# Reshaping a minibinder for an Enterococcus asini protein

The target was the phosphoribulokinase/uridine kinase domain-containing protein from Enterococcus asini.

Target sequence: MEVSKEWLYQKIAEAVQSLPRPTIIGINGAITSGKTTLARRLAEYLQKQNTPVTVVHIDDFHQPRSLRQKEASPAYYLAHALDLPRITDLVQKIKAGGFEETWQVLDMGTDEYSKSVEFAITPDSIVIIEGVLLYQKALVELFDYKVYLDISPKEILERGKLRDVPLYGARILEQYRQFFIPVQQLYEETAQPKAYSDLVVDVTNFERMIVKDKKSCPR

Starting minibinder: SKRRRAIRSAVKEFGISPEDLAELRSLAENGSDKEFHRKLYNIAAKKADKEGNPALLFTAFDILRAYSQ

Predicted structure:
């Protein structure tokens, strides 16, 4: 079914309306899938409805480069990219009714836990977690509602050309072909994020997004 | 500033020649985002090629993303 962005925000908001609060929404997709923009726009939509909303960016919960890139392979990165214990602790504190704390998370520039993030999550909150690799086995059951933005490898590369080549030059495409795309493909093969998602949106064409109903998958 | 932090991280992670550092500092003060990002990334790419260490490209990408947002 071809859909607008506005339809997506409304669909997600309706789907989680009956769920117990705090509610955790996952927005998962590859680099260039539009996951961060969707998370921001959904948060803005919910805030206009007077819903307390917090957006969590999974990039803040990466492990240091010394751990996640100790070996130069997609399989090693997939296994070591995310700080799974910290993400699990975050979700447990949310589900216990929320919390108000300042956390020191990964600063990717210094490769140290020196970036401050304030959490102000209440028992009535919706928490949107957006990022890569979200529905891997260790994390998939932590989300109350799971959105997946499906994008082809060809379109990941084409969007990388438009977004990143102007900033970094054509050399950046080596990282796309040799790393970002292979990691995403391995993730899709091993975690099957489409199979475990409540809403799958084909975002290969942002002007013609297509929603695919989930019918025959384990939950 | 964010660009000054990016330079400091890059010097720490892979080192920068005095000539390149002077140019990078000038771009941090007076250059566009395109000029600054491209220069820092190119320094890392050149060093990656010379040392046979493509991991420097990921380091430069992380640094530039961390301090451009």
């Amino acid at each position: 079914m071809e859909v607008s962005k506005e339809w997506l925000y409304q669909k997600i908001a309706e789907a989680v309306q009956s769920l117990p609060r705090p509610t955790i929404i996952g927005i998962n997709g590859a680099i260039t899938s539009g996951k961060t923009t969707l998370a921001r726009r959904l948060a803005e939509y919910l805030q206009k409805q007077n819903t307390p909303v917090t957006v969590v960016h999974i990039d803040d919960f990466h492990q240091p480069r010394s751990l996640r890139q100790k070996e130069a392979s997609p399989a090693y990165y997939l296994a070591h990219a995310l700080d799974l214990p910290r993400i699990t602790d975050l979700v447990q504190k949310i589900k216990a009714g929320g919390f108000e704390e300042t956390w020191q998370v990964l600063d990717m520039g210094t490769d140290e836990y020196s970036k401050s993030v304030e959490f102000a999550i209440t028992p009535d909150s919706i928490v949107i977690i957006e990022g890569v690799l979200l529905y891997q086995k260790a994390l998939v059951e932590l989300f109350d509602y799971k959105v997946y933005l499906d994008i082809s490898p060809k379109e990941i590369l084409e969007r990388g050309k438009l977004r990143d080549v102007p900033l970094y030059g054509a050399r950046i495409l080596e990282q796309y072909r040799q790393f970002f795309i292979p990691v995403q493909q391995l993730y899709e093969e091993t975690a099957q994020p489409k199979a475990y998602s409540d809403l799958v949106v084909d975002v290969t064409n942002f002007e013609r997004m297509i929603v695919k109903d989930k019918k025959s998958c384990p939950r | 500033s964010k660009r000054r932090r990016a330079i400091r991280s890059a010097v720490k992670e892979f080192g920068i020649s005095p000539e390149d550092l002077a140019e990078l500092r000038s771009l941090a003060e007076n250059g566009s985002d395109k000029e600054f990002h491209r220069k820092l990334y190119n320094i890392a790419a050149k060093k990656a090629d010379k040392e046979g260490n493509p991991a420097l490209l990921f380091t430069a990408f992380d640094i530039l993303r961390a301090y451009s947002q």

All structures and binding outcomes here were predicted by computer, and none was measured.

## Helix 4 and the surface around target Gln69

Per the model, mutating binder alanine 55 to leucine probably boosted affinity. Ala55, on helix 4, had made no lasting contact, whereas Leu55 lay against target Gln69 and Ala72. The longer nonpolar side chain plausibly covered surface that alanine could not reach. This mutant became the incumbent, the best design so far and the base for further mutations.

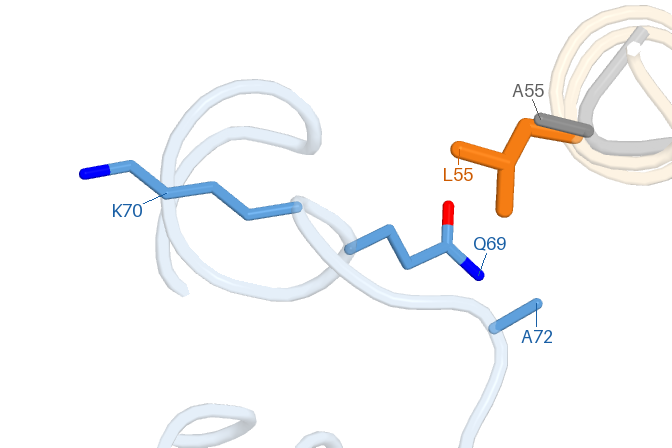
Alanine 55 to leucine, with the old side chain gray, the new one orange, and target Gln69, Lys70 and Ala72 blue. Each close-up shows one of several predicted models, with close polar atoms joined by dashes; the text counts only contacts that most of the models share.

With leucine 55 changed to arginine, predicted affinity was lower than the incumbent's. Arg55 still met target Gln69 but lost Ala72, perhaps because a flexible, charged side chain settled less well on that patch. Leu55 stayed.

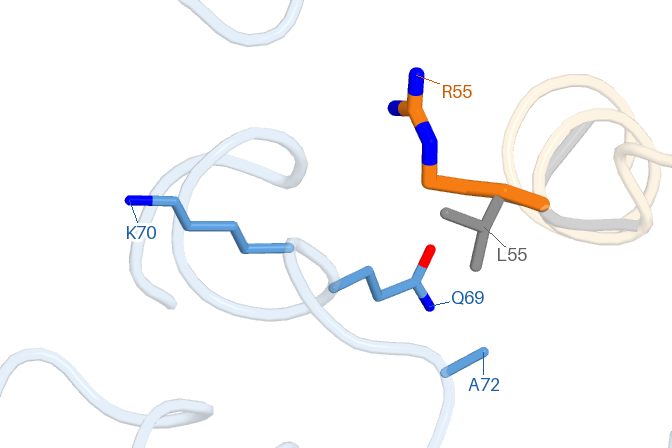
Leucine 55 to arginine, beside target Gln69, Lys70 and Ala72.

Judged against the incumbent, phenylalanine 58 to glutamine made little difference to modelled binding. The ring had rested on target Gln69, Gln175 and Phe179. Glutamine kept Phe179 and hydrogen-bonded to Gln69, which may have offset losing both Gln175 and the packing of binder Asp62 against target Arg65. The mutation was not kept.

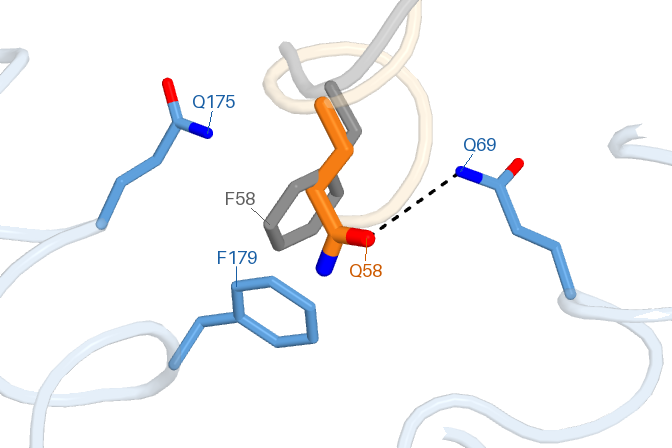
Phenylalanine 58 to glutamine, with target Gln69, Gln175 and Phe179.

Combining leucine 55 to phenylalanine, leucine 57 to lysine and binder arginine 65 to lysine was a large predicted regression. Phe55 added contact with target Glu71, but Lys57 only grazed target Gln175, where leucine had packed. Lys65 made little contact, though it replaced an arginine close to the like-charged target Arg163. Binder Tyr67 also lost its hydrogen bond to target Asp107. No single mutation could be blamed.

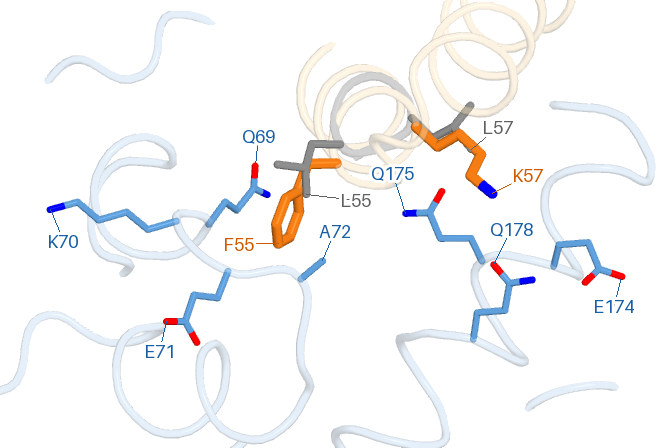
Leucine 55 to phenylalanine and leucine 57 to lysine, near target Gln69, Glu71, Ala72, Gln175 and Gln178.

Together, lysine 34 to isoleucine, leucine 55 to histidine and aspartate 62 to phenylalanine greatly weakened computed binding. Position 34, on helix 3, remained at the margin, and His55 kept leucine's contacts while hydrogen-bonding to the backbone of target Gln69. Phe62 still touched target Met108 but could not replace aspartate's salt bridges to target Arg65 and Arg68. That loss was a likely cause, although it was not tested alone.

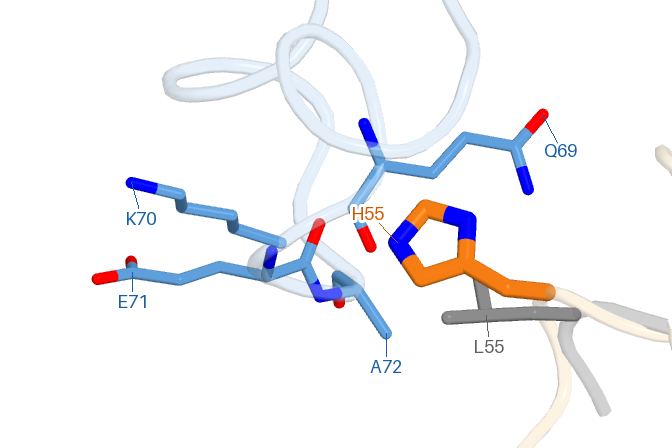
Leucine 55 to histidine, beside target Gln69, Lys70, Glu71 and Ala72.

## The hydrophobic patch at target Tyr168

According to the model, phenylalanine 61 to tryptophan probably did not alter affinity. Either ring nestled against target Ile31, Tyr168, Ile172 and Phe180, while the mutant lacked the hydrogen bond from binder Tyr67 to target Asp107. The patch seemed to accept a larger aromatic without rewarding it, and Phe61 remained.

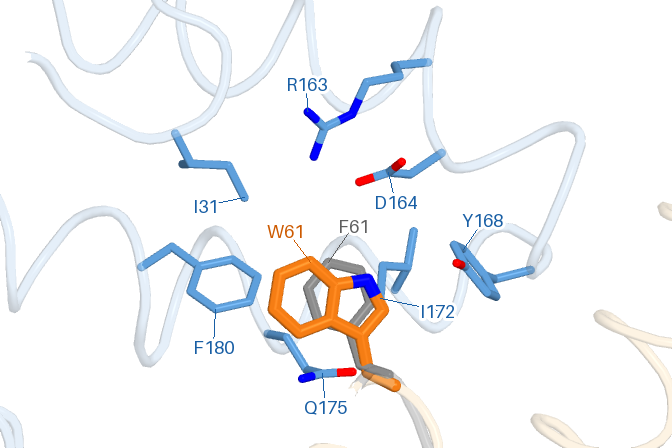
Phenylalanine 61 to tryptophan, among target Ile31, Tyr168, Ile172 and Phe180.

## Helix 1 and the target loop around Gly109

A mutant carrying glutamate 13 to arginine, lysine 34 to glutamate and threonine 59 to valine had higher predicted affinity than the incumbent. Glu13, on helix 1, had paired with target Arg65. Arg13 instead formed a salt bridge with target Asp111, lay along Thr110 and hydrogen-bonded to the backbone of Met108 and Gly109. Arginine suits such a site because its charged tip can donate hydrogen bonds to both an acid and backbone carbonyls.

Meanwhile, Glu34 settled against target Pro166, and Val59 eased away from target Arg65, which binder Phe58 now touched. Binder Leu55 lost target Ala72. Arg13 offered the most obvious explanation, but the gain belonged to the set, and all three mutations entered the new incumbent.

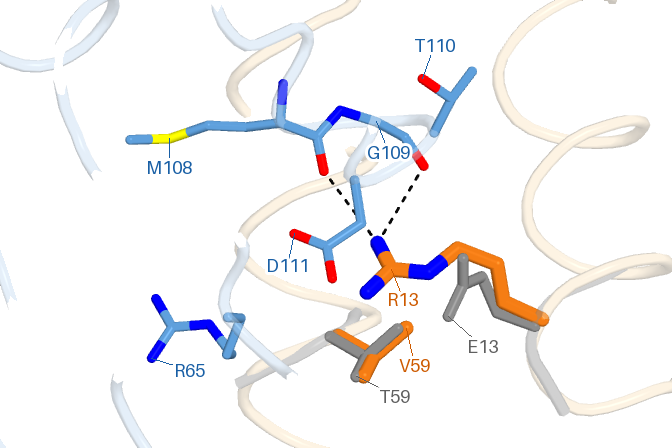
Glutamate 13 to arginine and threonine 59 to valine, with target Arg65 and Met108 through Asp111.

## The binder face opposite target Gln175, Phe179 and Phe180

Compared with this incumbent, arginine 13 to glutamate, phenylalanine 58 to glutamine and phenylalanine 61 to tyrosine diminished modelled binding. Glu13 returned to target Arg65, abandoning the loop. Gln58 held target Gln175 and Phe179 but lost Arg65, Gln69 and Phe180. A new hydrogen bond from Tyr61 to target Arg163 apparently did not compensate.

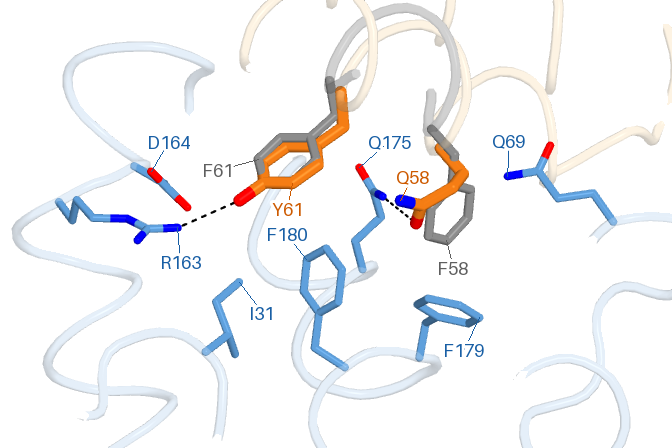
Phenylalanine 61 to tyrosine and phenylalanine 58 to glutamine, near target Gln69, Arg163, Gln175, Phe179 and Phe180.

Phenylalanine 58 to glutamine, valine 59 to threonine and phenylalanine 61 to tyrosine amounted to a predicted step backward, even with Arg13 in place. Tyr61 hydrogen-bonded to target Arg163 and Asp164, and Gln58 to target Arg65 and Gln175, while position 59 still only brushed the target. Packing at position 58, however, shrank to target Phe179, suggesting that the added polar contacts were a poor trade for the ring.

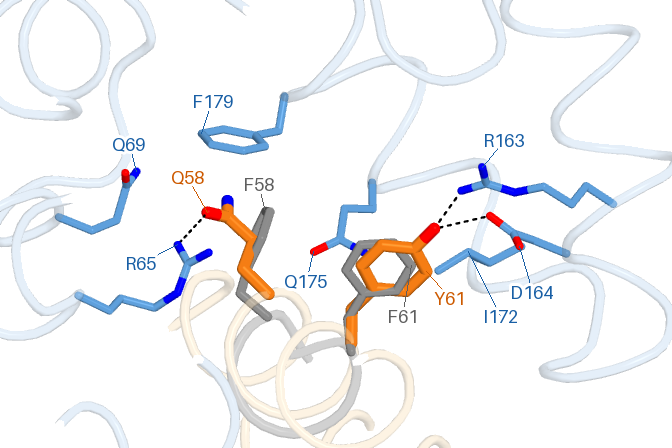
Phenylalanine 61 to tyrosine and phenylalanine 58 to glutamine, with target Arg65, Arg163, Asp164, Gln175 and Phe179.

Aspartate 49 to asparagine, leucine 55 to threonine and phenylalanine 58 to tyrosine sharply weakened expected binding. The model could not place this mutant reliably, so its contacts offered no explanation. Neutralizing Asp49 would remove its salt bridge to target Arg171, but the other mutations may also have contributed.

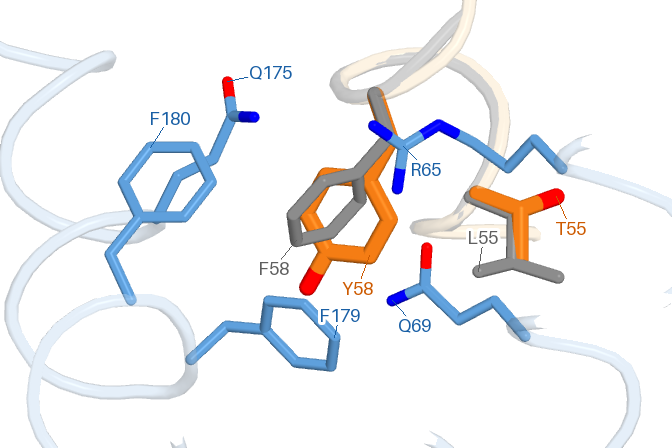
Phenylalanine 58 to tyrosine and leucine 55 to threonine, laid onto the earlier design's pose beside target Arg65, Gln69, Gln175, Phe179 and Phe180.

Per the model, phenylalanine 58 to glutamine alone probably lowered affinity, and by a wide margin. Gln58 hydrogen-bonded to target Arg65 and kept Phe179, but gave up Gln69, Gln175 and Phe180. Target Asp107 also lost its salt bridge with binder Arg5 and its packing with binder Tyr67.

The same mutation had been roughly neutral in the earlier incumbent. Phe58 had since extended its reach to target Arg65 and Phe180, so there may have been more to lose. A substitution tolerated in one design can be costly in a close relative.

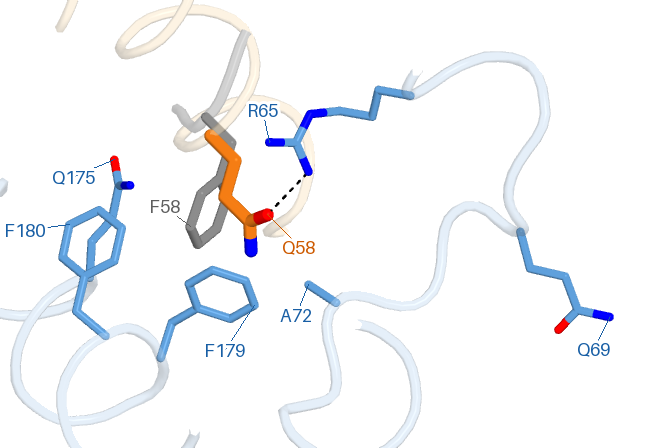
Phenylalanine 58 to glutamine, among target Arg65, Gln69, Gln175, Phe179 and Phe180.

## Helices 3 and 4 along the target

Against the incumbent, histidine 37 to phenylalanine, tyrosine 41 to methionine and phenylalanine 61 to leucine gave much poorer predicted binding. The original rings had all met target Tyr168, and Tyr41 had also hydrogen-bonded to target Gln175. No trustworthy bound arrangement emerged, leaving the cause uncertain, though nonpolar character alone seemed insufficient here.

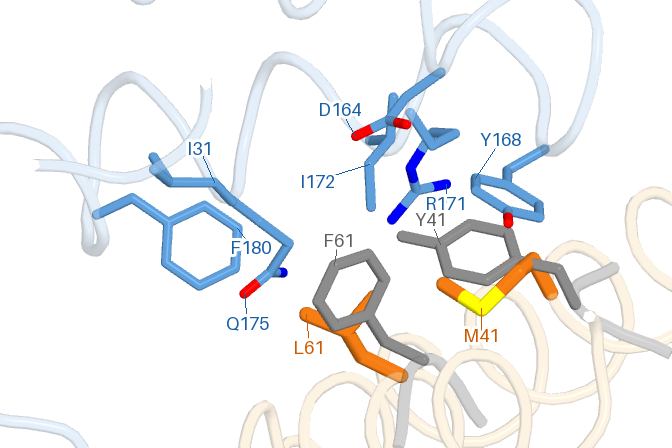
Phenylalanine 61 to leucine and tyrosine 41 to methionine, near target Tyr168, Arg171, Ile172, Gln175 and Phe180.

Lysine 47 to glutamine brought essentially no change in computed binding. Neither side chain at this helix 3 position engaged the target consistently, which probably explained the indifference. Lys47 was retained.

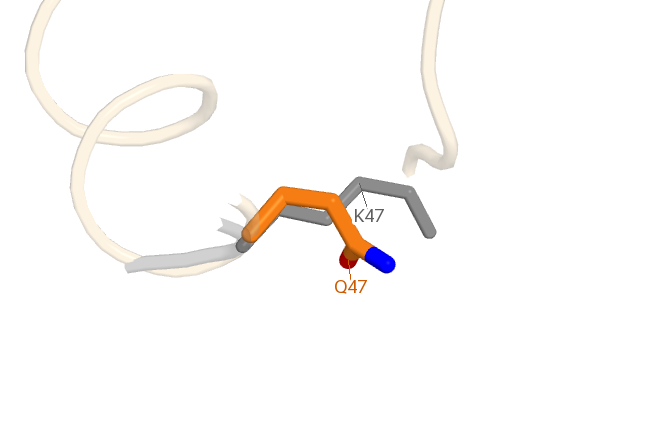
Lysine 47 to glutamine, with no target residue close enough to draw.

Arginine 38 to threonine, leucine 57 to phenylalanine and phenylalanine 58 to glycine severely weakened predicted binding. Arg38 had hydrogen-bonded to the target backbone at Val165, Pro166 and Leu167, whereas Thr38 merely skimmed target Gly169. Gly58 made a backbone hydrogen bond to target Arg65 but had no side chain to pack, and binder Tyr41 lost its hold on target Gln175. These losses presumably outweighed Phe57's added contact with target Arg171.

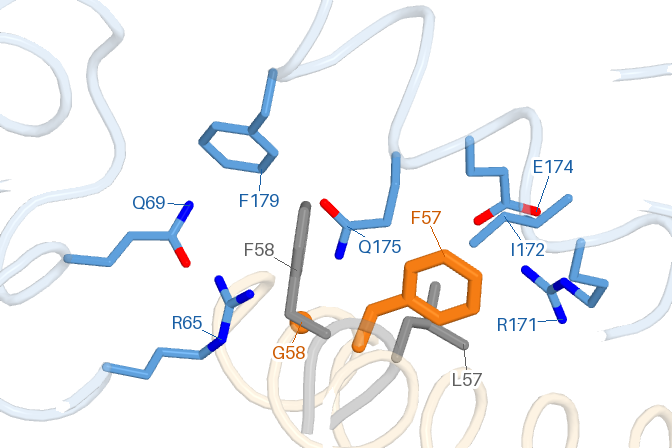
Phenylalanine 58 to glycine and leucine 57 to phenylalanine, with target Arg65, Gln69, Arg171, Gln175 and Phe179.

The model indicated that phenylalanine 58 to tyrosine probably lowered affinity. Tyr58 kept target Arg65, Gln175 and Phe179 but lost Gln69 and Phe180, and binder Asp62 no longer packed against target Arg65. The extra hydroxyl may have nudged the ring out of its best fit, and the incumbent stood.

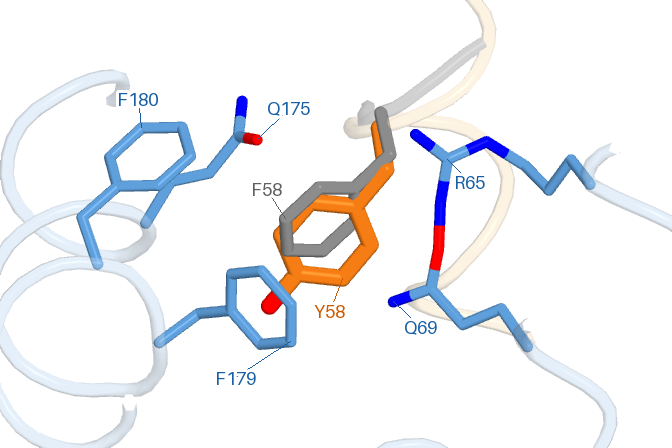
Phenylalanine 58 to tyrosine, beside target Arg65, Gln69, Gln175, Phe179 and Phe180.

## The whole interface

The best design carried alanine 55 to leucine, glutamate 13 to arginine, lysine 34 to glutamate and threonine 59 to valine. Its interface was confidently modelled, and its predicted binding was far better than the starting design's.

Final sequence: SKRRRAIRSAVKRFGISPEDLAELRSLAENGSDEEFHRKLYNIAAKKADKEGNPLLLFVAFDILRAYSQ

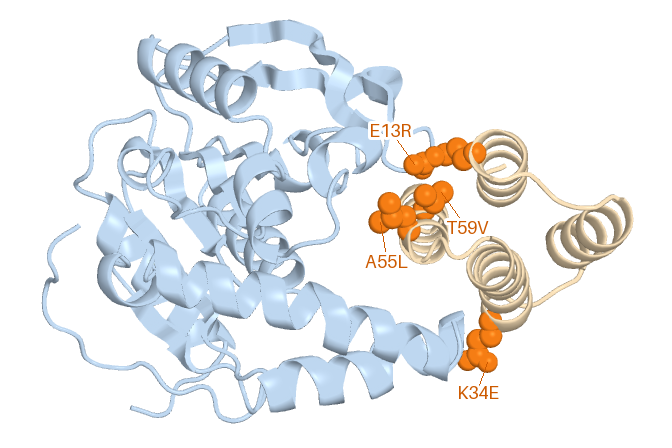
The final complex, with the target pale blue, the binder pale orange and side chains that differ from the start as orange spheres.

The predictions favored a binder with an aromatic center: phenylalanine at 58 against target Gln175, Phe179 and Phe180, and phenylalanine or tryptophan at 61 against target Tyr168 and Ile172. Nearby, they preferred leucine at binder position 55 to alanine or arginine. They also favored binder Arg13 reaching the target's Gly109 loop and Asp111, in company with binder Glu34 and Val59.

Other preferences rested on contacts and combined mutations, and were less certain. These included the rings of binder His37 and Tyr41 at target Tyr168, binder Arg38 bonding to the target backbone, and binder Leu57 at target Gln175. Acids at binder positions 49 and 62 supplied partners for the target's arginines.

The predictions argued against removing those charges, replacing the rings around target Tyr168 all at once, or trading the broad packing of binder Phe58 for a more polar side chain, even one as similar as tyrosine.